A nanobody against a nucleotidyltransferase family protein

The target was a nucleotidyltransferase family protein: MNTTLPAPQATRTGLLIGGHALAQLGSSRHTEDVDYLINDPGTREMFLHDEAANVDYINANGHQFFAAVWKAEAGNKTGRATPQSLLELKAFAFVQHCLNRKFQKADDAEYDIKFLVRTFGLKKLKIAPKFLGAGELHEVNRVIASTRV

The starting nanobody, numbered sequentially along its chain, was: QVQLVETGGGLVQPGGSLRLSCTASGFTSSNIVERWVRQAPGKGLEWLSGINVRSGTTTYADSVKGRFTISRDNAKNTLYLQMNSLQPDDTAVYFCAALVIRLPSPGGPVTYSDYWGQGTQVTVSS

Here is the predicted structure of the unmutated complex.
Amino acid sequence: MNTTLPAPQATRTGLLIGGHALAQLGSSRHTEDVDYLINDPGTREMFLHDEAANVDYINANGHQFFAAVWKAEAGNKTGRATPQSLLELKAFAFVQHCLNRKFQKADDAEYDIKFLVRTFGLKKLKIAPKFLGAGELHEVNRVIASTRV
Amino acid sequence: QVQLVETGGGLVQPGGSLRLSCTASGFTSSNIVERWVRQAPGKGLEWLSGINVRSGTTTYADSVKGRFTISRDNAKNTLYLQMNSLQPDDTAVYFCAALVIRLPSPGGPVTYSDYWGQGTQVTVSS
């Protein structure tokens, strides 16, 4: 009989993302939302909410885009996503908000993209293009290009 | 220290029912999601169902939706899987697992781990 059991998972560090991560990096746009990126192999659920802490977790195992971002953050022990990954996440969110006609949220995402581009000198997306349609990518690249000094 | 112990496995005839239990100890307020996973002979792990410990929100794999019901008794720290309409294809070792997240304060550092029980055998055979 094969008695191989699932191994205990080592303790891992999640990554602060979203508006709270941006606030810690100096953004003036305030948000009450606290979001983390984790990779829980035990479920394909993309979004997990902790009502007691009022915190949202995005599970990288729930979507190929978030899995790619998680992989790019390999070795990051700071507990916060890098500016490049925050840009990838905001670009993806911007497109989703536009598609879902959430225009205020799309405006917020655009503001955050501009903050990241200006503050960290970021010039292009490295992950999101694989997961966006050509027209969607064109629109977000326009935002990035228009923000440079 | 987090421990999970499954009970309730056994031999059941096709079309029968069985209820699995998973008693948890050592949990803190960091326990967010509990779930059932199975491994059939010679196959990989298959996620079956999950429950958000605090909200009670449940999710199911398509393969078991409508036949299996996950539930939790928070007073006893016990997770259940009610399995109805069992068929030979449901023969497997069934594990419970928990996602434990440690978040001292929102906006600060977060760590997380998965914990697994030892598994309980379910055999569906005439």

All structures, and all gains and losses in binding, were computed rather than measured.

The first mutant was N52R+T111Q+D114T. In the starting binder, N52 in CDR2 had no steady partner. In CDR3, T111 rested on target T11, and D114 lay against target Q9, close to the like charge of target D40. The result was a predicted gain, and the mutant became the running best. R52 reached target L48 and hydrogen-bonded to the backbone of H49, Q111 stayed on target T11, and T114 hydrogen-bonded to target D40 while touching P41. Relief of charge repulsion plausibly helped, though no edit was tested alone.

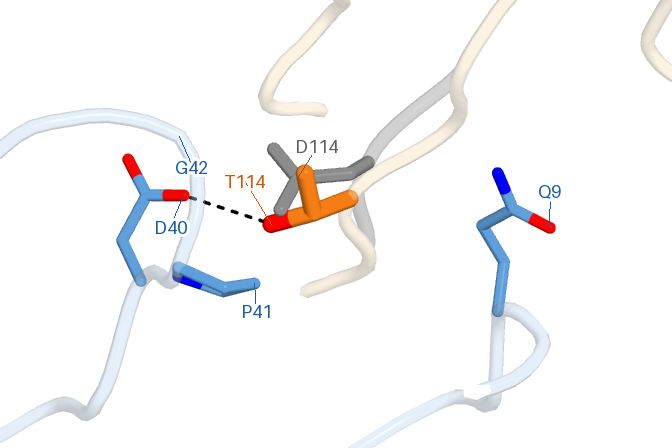
D114T beside target Q9, D40, P41 and G42, with the old side chain gray, the new one orange and target residues blue. Here and below, any dashes link polar atoms that lie close in one sampled model; the text goes by what most predictions agree on, which may be fewer bonds.

R52G+Q111T+T114D removed the arginine lying on target L48 and H49 and restored the original residues opposite target T11, D40 and P41. A predicted loss followed. G52 had no lasting contact, and D114 again sat near target D40, although it also formed a salt bridge with target R12. The renewed repulsion, the missing arginine or both may have been responsible.

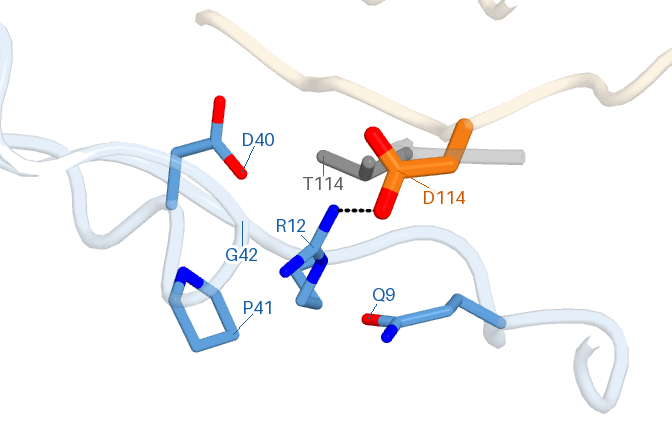
T114D with target Q9, R12, D40, P41 and G42.

R35D+S113Y+Y115F replaced a CDR1 arginine that formed a salt bridge with target D40, a serine hydrogen-bonded to target T11 and a tyrosine resting on target Q9. The predicted loss was large, and the binder could not be placed reliably. Charge reversal is the likeliest cause, since D35 would face an acid where R35 had been attracted to it.

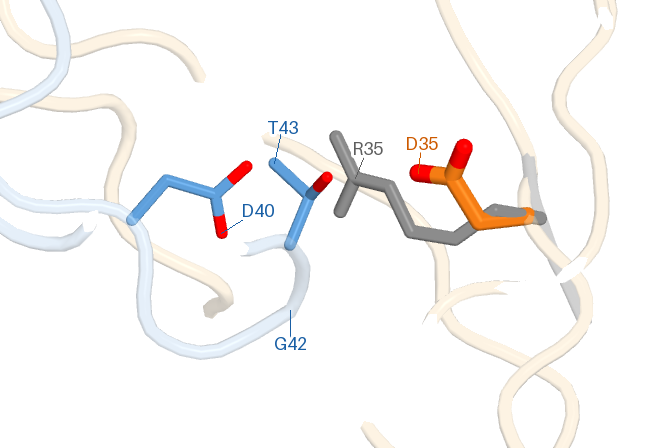
R35D, overlaid on the earlier design's pose, with target D40, G42 and T43.

P104E+S105G+T114H lay entirely in CDR3. P104 had no steady contact, S105 grazed target Y36, and T114 hydrogen-bonded to target D40. This brought a predicted gain, and all three edits were carried forward. E104 and G105 engaged the target no more than their predecessors, H114 lay against target P41 and G42 without the hydrogen bond, and binder V110 gained contact with target Y57. The bond to D40 was evidently dispensable, and better packing or an altered loop shape may have outweighed it.

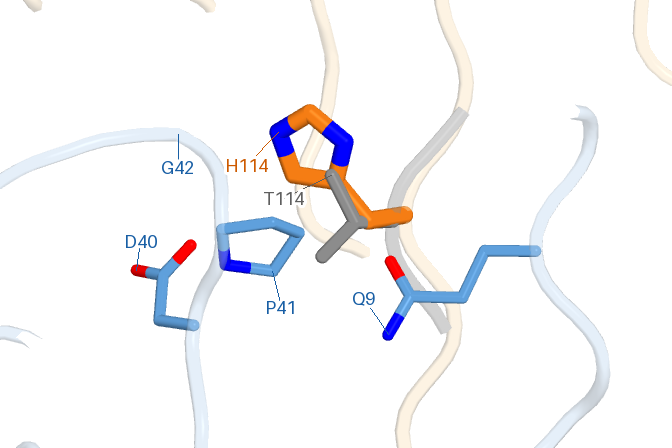
T114H with target Q9, D40, P41 and G42.

Next came G107P+Y112N+S113A. The backbone of G107 hydrogen-bonded to target Q24 and Y36, and S113 to target T11. Y112 paired its backbone with that of target R12, hydrogen-bonded to the backbone of N39 and lay among G14, I38 and W70. The mutant showed a large predicted loss, with no dependable model of the complex. Proline restricts the backbone and lacks an amide hydrogen, asparagine cannot fill an aromatic ring's space, and alanine has no hydroxyl, so any of them could have contributed.

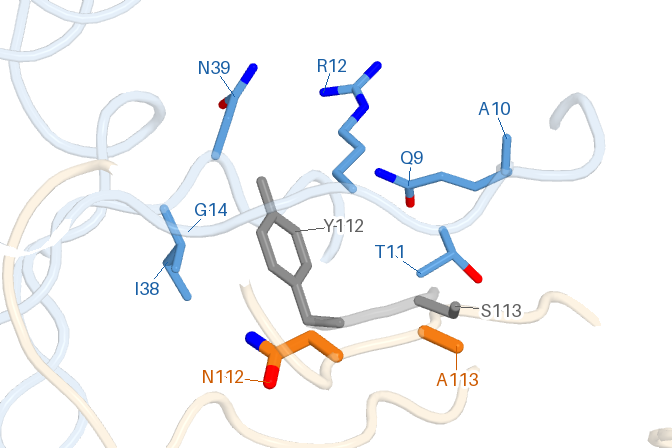
Y112N+S113A, overlaid on the earlier design's pose, with target Q9, T11, R12, G14, I38 and N39.

V33N changed a single CDR1 residue that touched target L48. It gave a predicted gain and joined the running best. N33 kept that contact and added a hydrogen bond to target E45. Binder I32 settled against target D50 and Y57, and binder W47 hydrogen-bonded to target T43, while binder N31 and R52 gave up their bonds to target D50. A small amide probably suits this spot because it can donate to the acid while still touching the leucine.

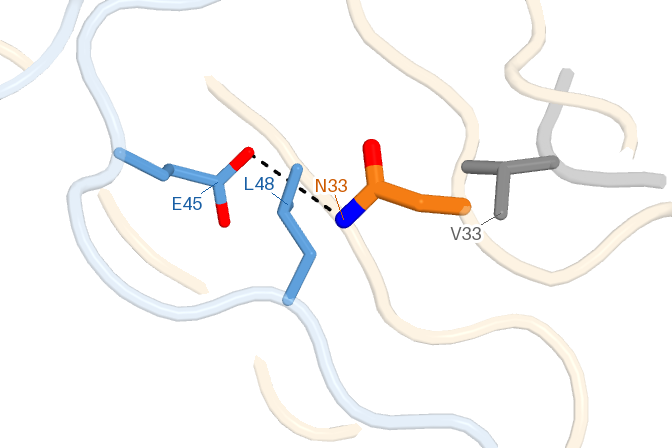
V33N with target E45 and L48.

Y112D altered only the tyrosine that lay across target R12, T13, G14, I38 and N39. A large predicted loss resulted, and no convincing bound arrangement emerged. Here the cause can be assigned to one position. Aspartate presumably lost the ring's broad packing and could not reach the backbone of target N39, while adding a charge that is costly to bury.

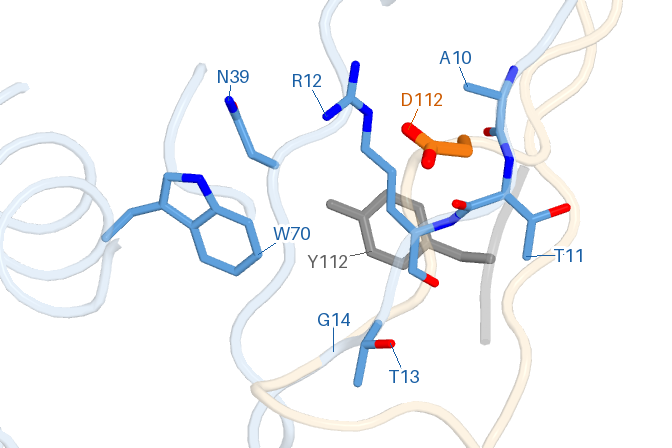
Y112D, overlaid on the earlier design's pose, with target R12, T13, G14, N39 and W70.

L103M+G108Y+Y112L changed the same tyrosine and two residues meeting target Y36, L103 by packing and G108 by a backbone hydrogen bond. The predicted loss was again large. M103 touched target Y36 and V55, and Y108 kept the backbone bond. L112 still paired with the backbone of target R12, but it packed only against I38 and made no bond to N39. This suggests that hydrophobicity alone cannot replace the tyrosine, although the other edits may share the blame.

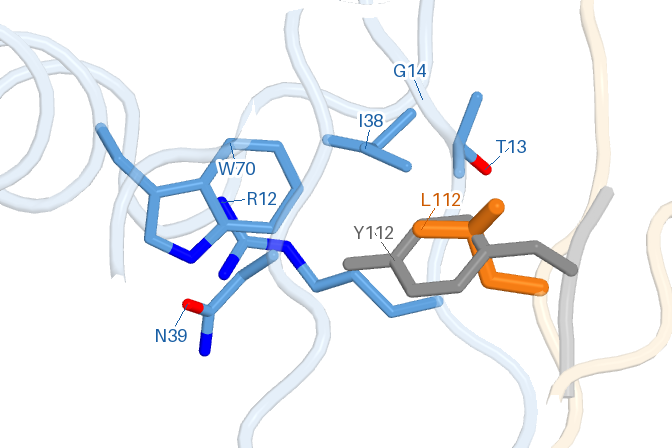
Y112L with target R12, T13, G14, I38, N39 and W70.

In G108P+Q111E+H114R, the outgoing glycine bonded through its backbone to target Y36, the glutamine touched target T11 and the histidine rested on target P41. The combination produced a large predicted loss and left the binder's position uncertain. Proline may have distorted the loop at target Y36, but its effect cannot be separated from those of the two new charges.

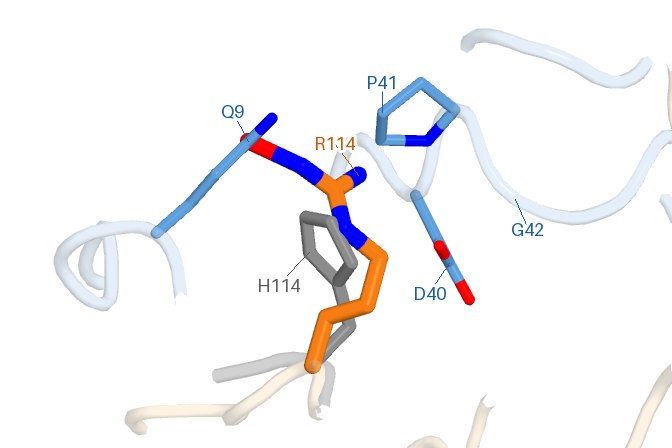
H114R with target Q9, D40, P41 and G42.

I32V+L103Q+H114L exchanged three packing residues: I32 against target D50 and Y57, L103 against target Y36 and H114 against target P41. It led to a large predicted loss. Q103 hydrogen-bonded to target Y36 and Y57, and L114 stayed on P41, but the shorter V32 fell out of contact and binder N33 lost target E45 and L48. Loosening of CDR1 may have cost more than the new bonds supplied.

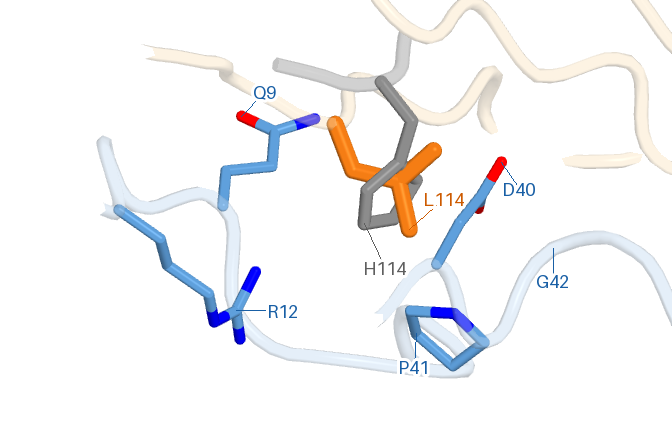
H114L with target Q9, R12, D40, P41 and G42.

G50R+I101V+G107N involved a CDR2 glycine that just reached target E45, an isoleucine on target Y57 and the glycine bonded to target Q24 and Y36. The outcome was a large predicted loss. R50 formed a salt bridge with target E45, V101 remained on Y57, and N107 bonded to target H20 and Q24 but no longer to Y36. Binder N33 again lost its partners, so larger side chains at the glycine positions may have displaced more useful interactions.

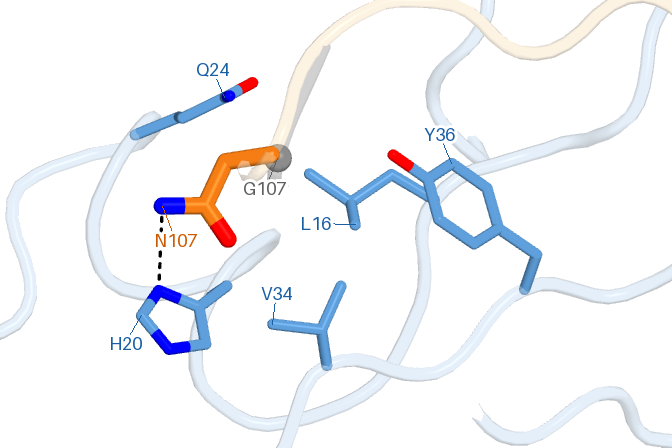
G107N with target L16, H20, Q24, V34 and Y36.

R52K+S113W+H114S replaced an arginine that by now only skimmed target F47, H49 and E51, the serine bonded to target T11 and the histidine on target P41. Predicted binding was essentially unchanged, and the running best was retained. K52 remained peripheral, W113 leaned on target T11, and S114 brushed target Q9 and D40. These positions appear fairly tolerant, unless opposing effects cancelled.

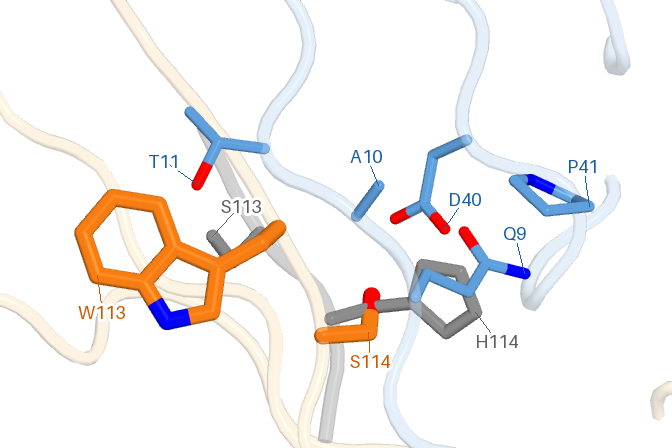
S113W+H114S with target Q9, A10, T11, D40 and P41.

G50K acted alone on the glycine at the edge of target E45. It caused a large predicted loss. K50 made a salt bridge with that acid, but binder N33 lost its hydrogen bond to it, and binder I32 left target D50 and Y57. As with arginine, a long cation here seemed to compete with N33 and disturb CDR1.

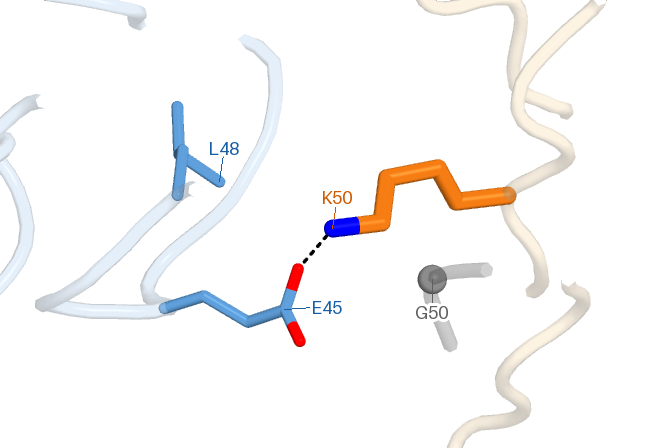
G50K with target E45 and L48.

L99N+G107F+Y115Q edited CDR3 where L99 nestled against target I38 and L48, G107 bonded to target Q24 and Y36, and Y115 touched target Q9. A large predicted loss ensued, with no trustworthy placement of the binder. A polar amide would suit that hydrophobic patch poorly, and phenylalanine might crowd the loop, but neither explanation was isolated.

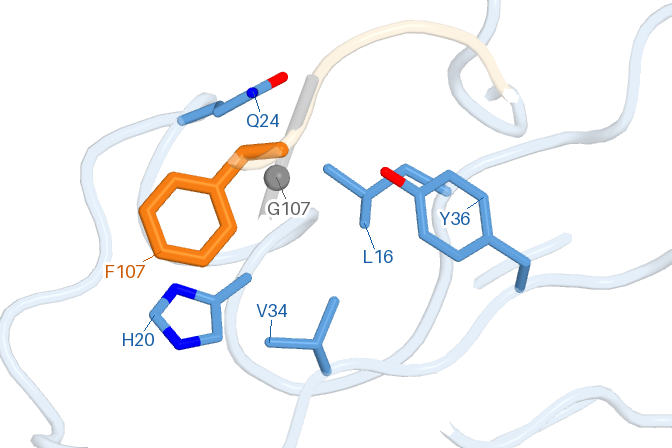
G107F with target L16, H20, Q24, V34 and Y36.

G50A+V110E+Y115H changed the glycine near target E45, the tyrosine on target Q9 and a valine that paired backbones with target G14 while packing against Y36 and Y57. The predicted loss was large. The binder shifted, E110 only grazed target T11 through G14, and A50 and H115 had no steady partners. Binder G107 also lost its bond to target Q24. Placing a charge where valine had met two aromatic rings probably helped dislodge the loop.

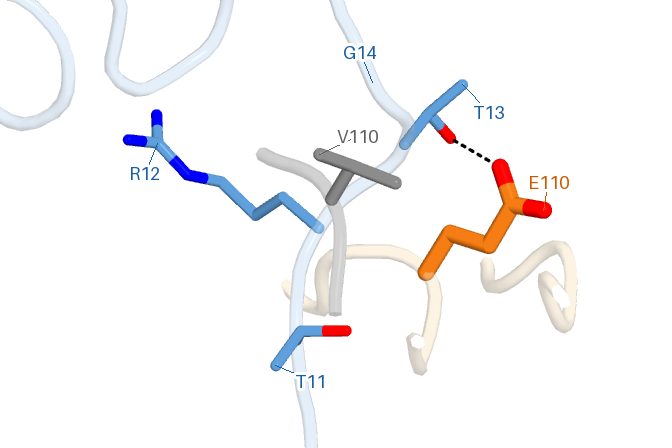
V110E, with the old binder overlaid on the new pose, beside target T11, R12, T13 and G14.

R35L+R54S+G105D replaced the arginine paired with target D40, a CDR2 arginine lying on target E51 and A52, and a glycine in faint contact with target Y36. This too gave a large predicted loss. L35 still touched target G42 and T43 but could form no salt bridge, S54 hydrogen-bonded to target E51, and D105 stayed marginal. Losing the bridge, along with positive charge facing an acidic surface, is a reasonable explanation.

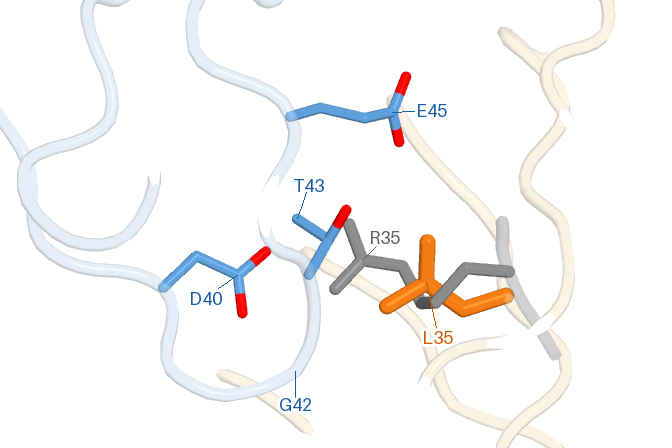
R35L with target D40, G42, T43 and E45.

The best design overall was therefore the one completed by V33N. It carried V33N+N52R+P104E+S105G+T111Q+D114H and showed a large predicted gain over the start, with a confidently modelled interface. Its sequence was: QVQLVETGGGLVQPGGSLRLSCTASGFTSSNINERWVRQAPGKGLEWLSGIRVRSGTTTYADSVKGRFTISRDNAKNTLYLQMNSLQPDDTAVYFCAALVIRLEGPGGPVQYSHYWGQGTQVTVSS

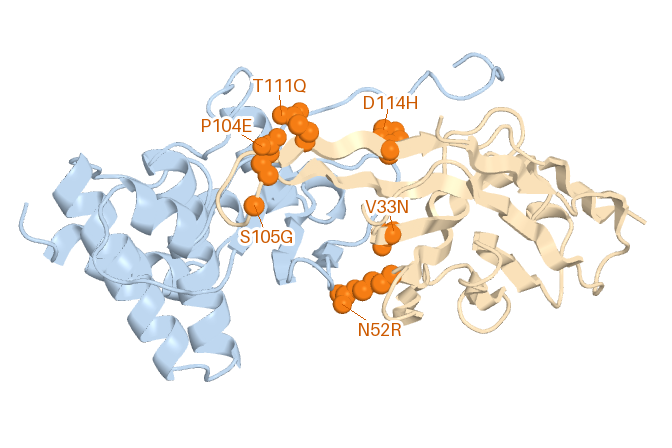
The final complex, with the target pale blue, the binder pale orange and side chains that differ from the start as orange spheres.

Against this target, the predictions favor a CDR3 that pairs its backbone with target R12 and G14 and packs closely around those bonds. The clearest need is tyrosine at binder position 112. Combined edits also point to valine at 110, hydrophobic residues at 99, 101 and 103 facing target I38, L48, Y57 and Y36, and glycines at 107 and 108 for backbone bonds to target Q24 and Y36.

Along the acidic target stretch from D40 to E51, the predictions favor arginine at binder position 35, asparagine at 33, probably isoleucine at 32, and glycine at 50. Binder positions 52, 113 and 114 seem to allow more variety. The things to avoid are acids at 35, 110, 112 and 114, proline or bulk at 107 and 108, and long cations at 50, where a new salt bridge came at the expense of the surrounding contacts.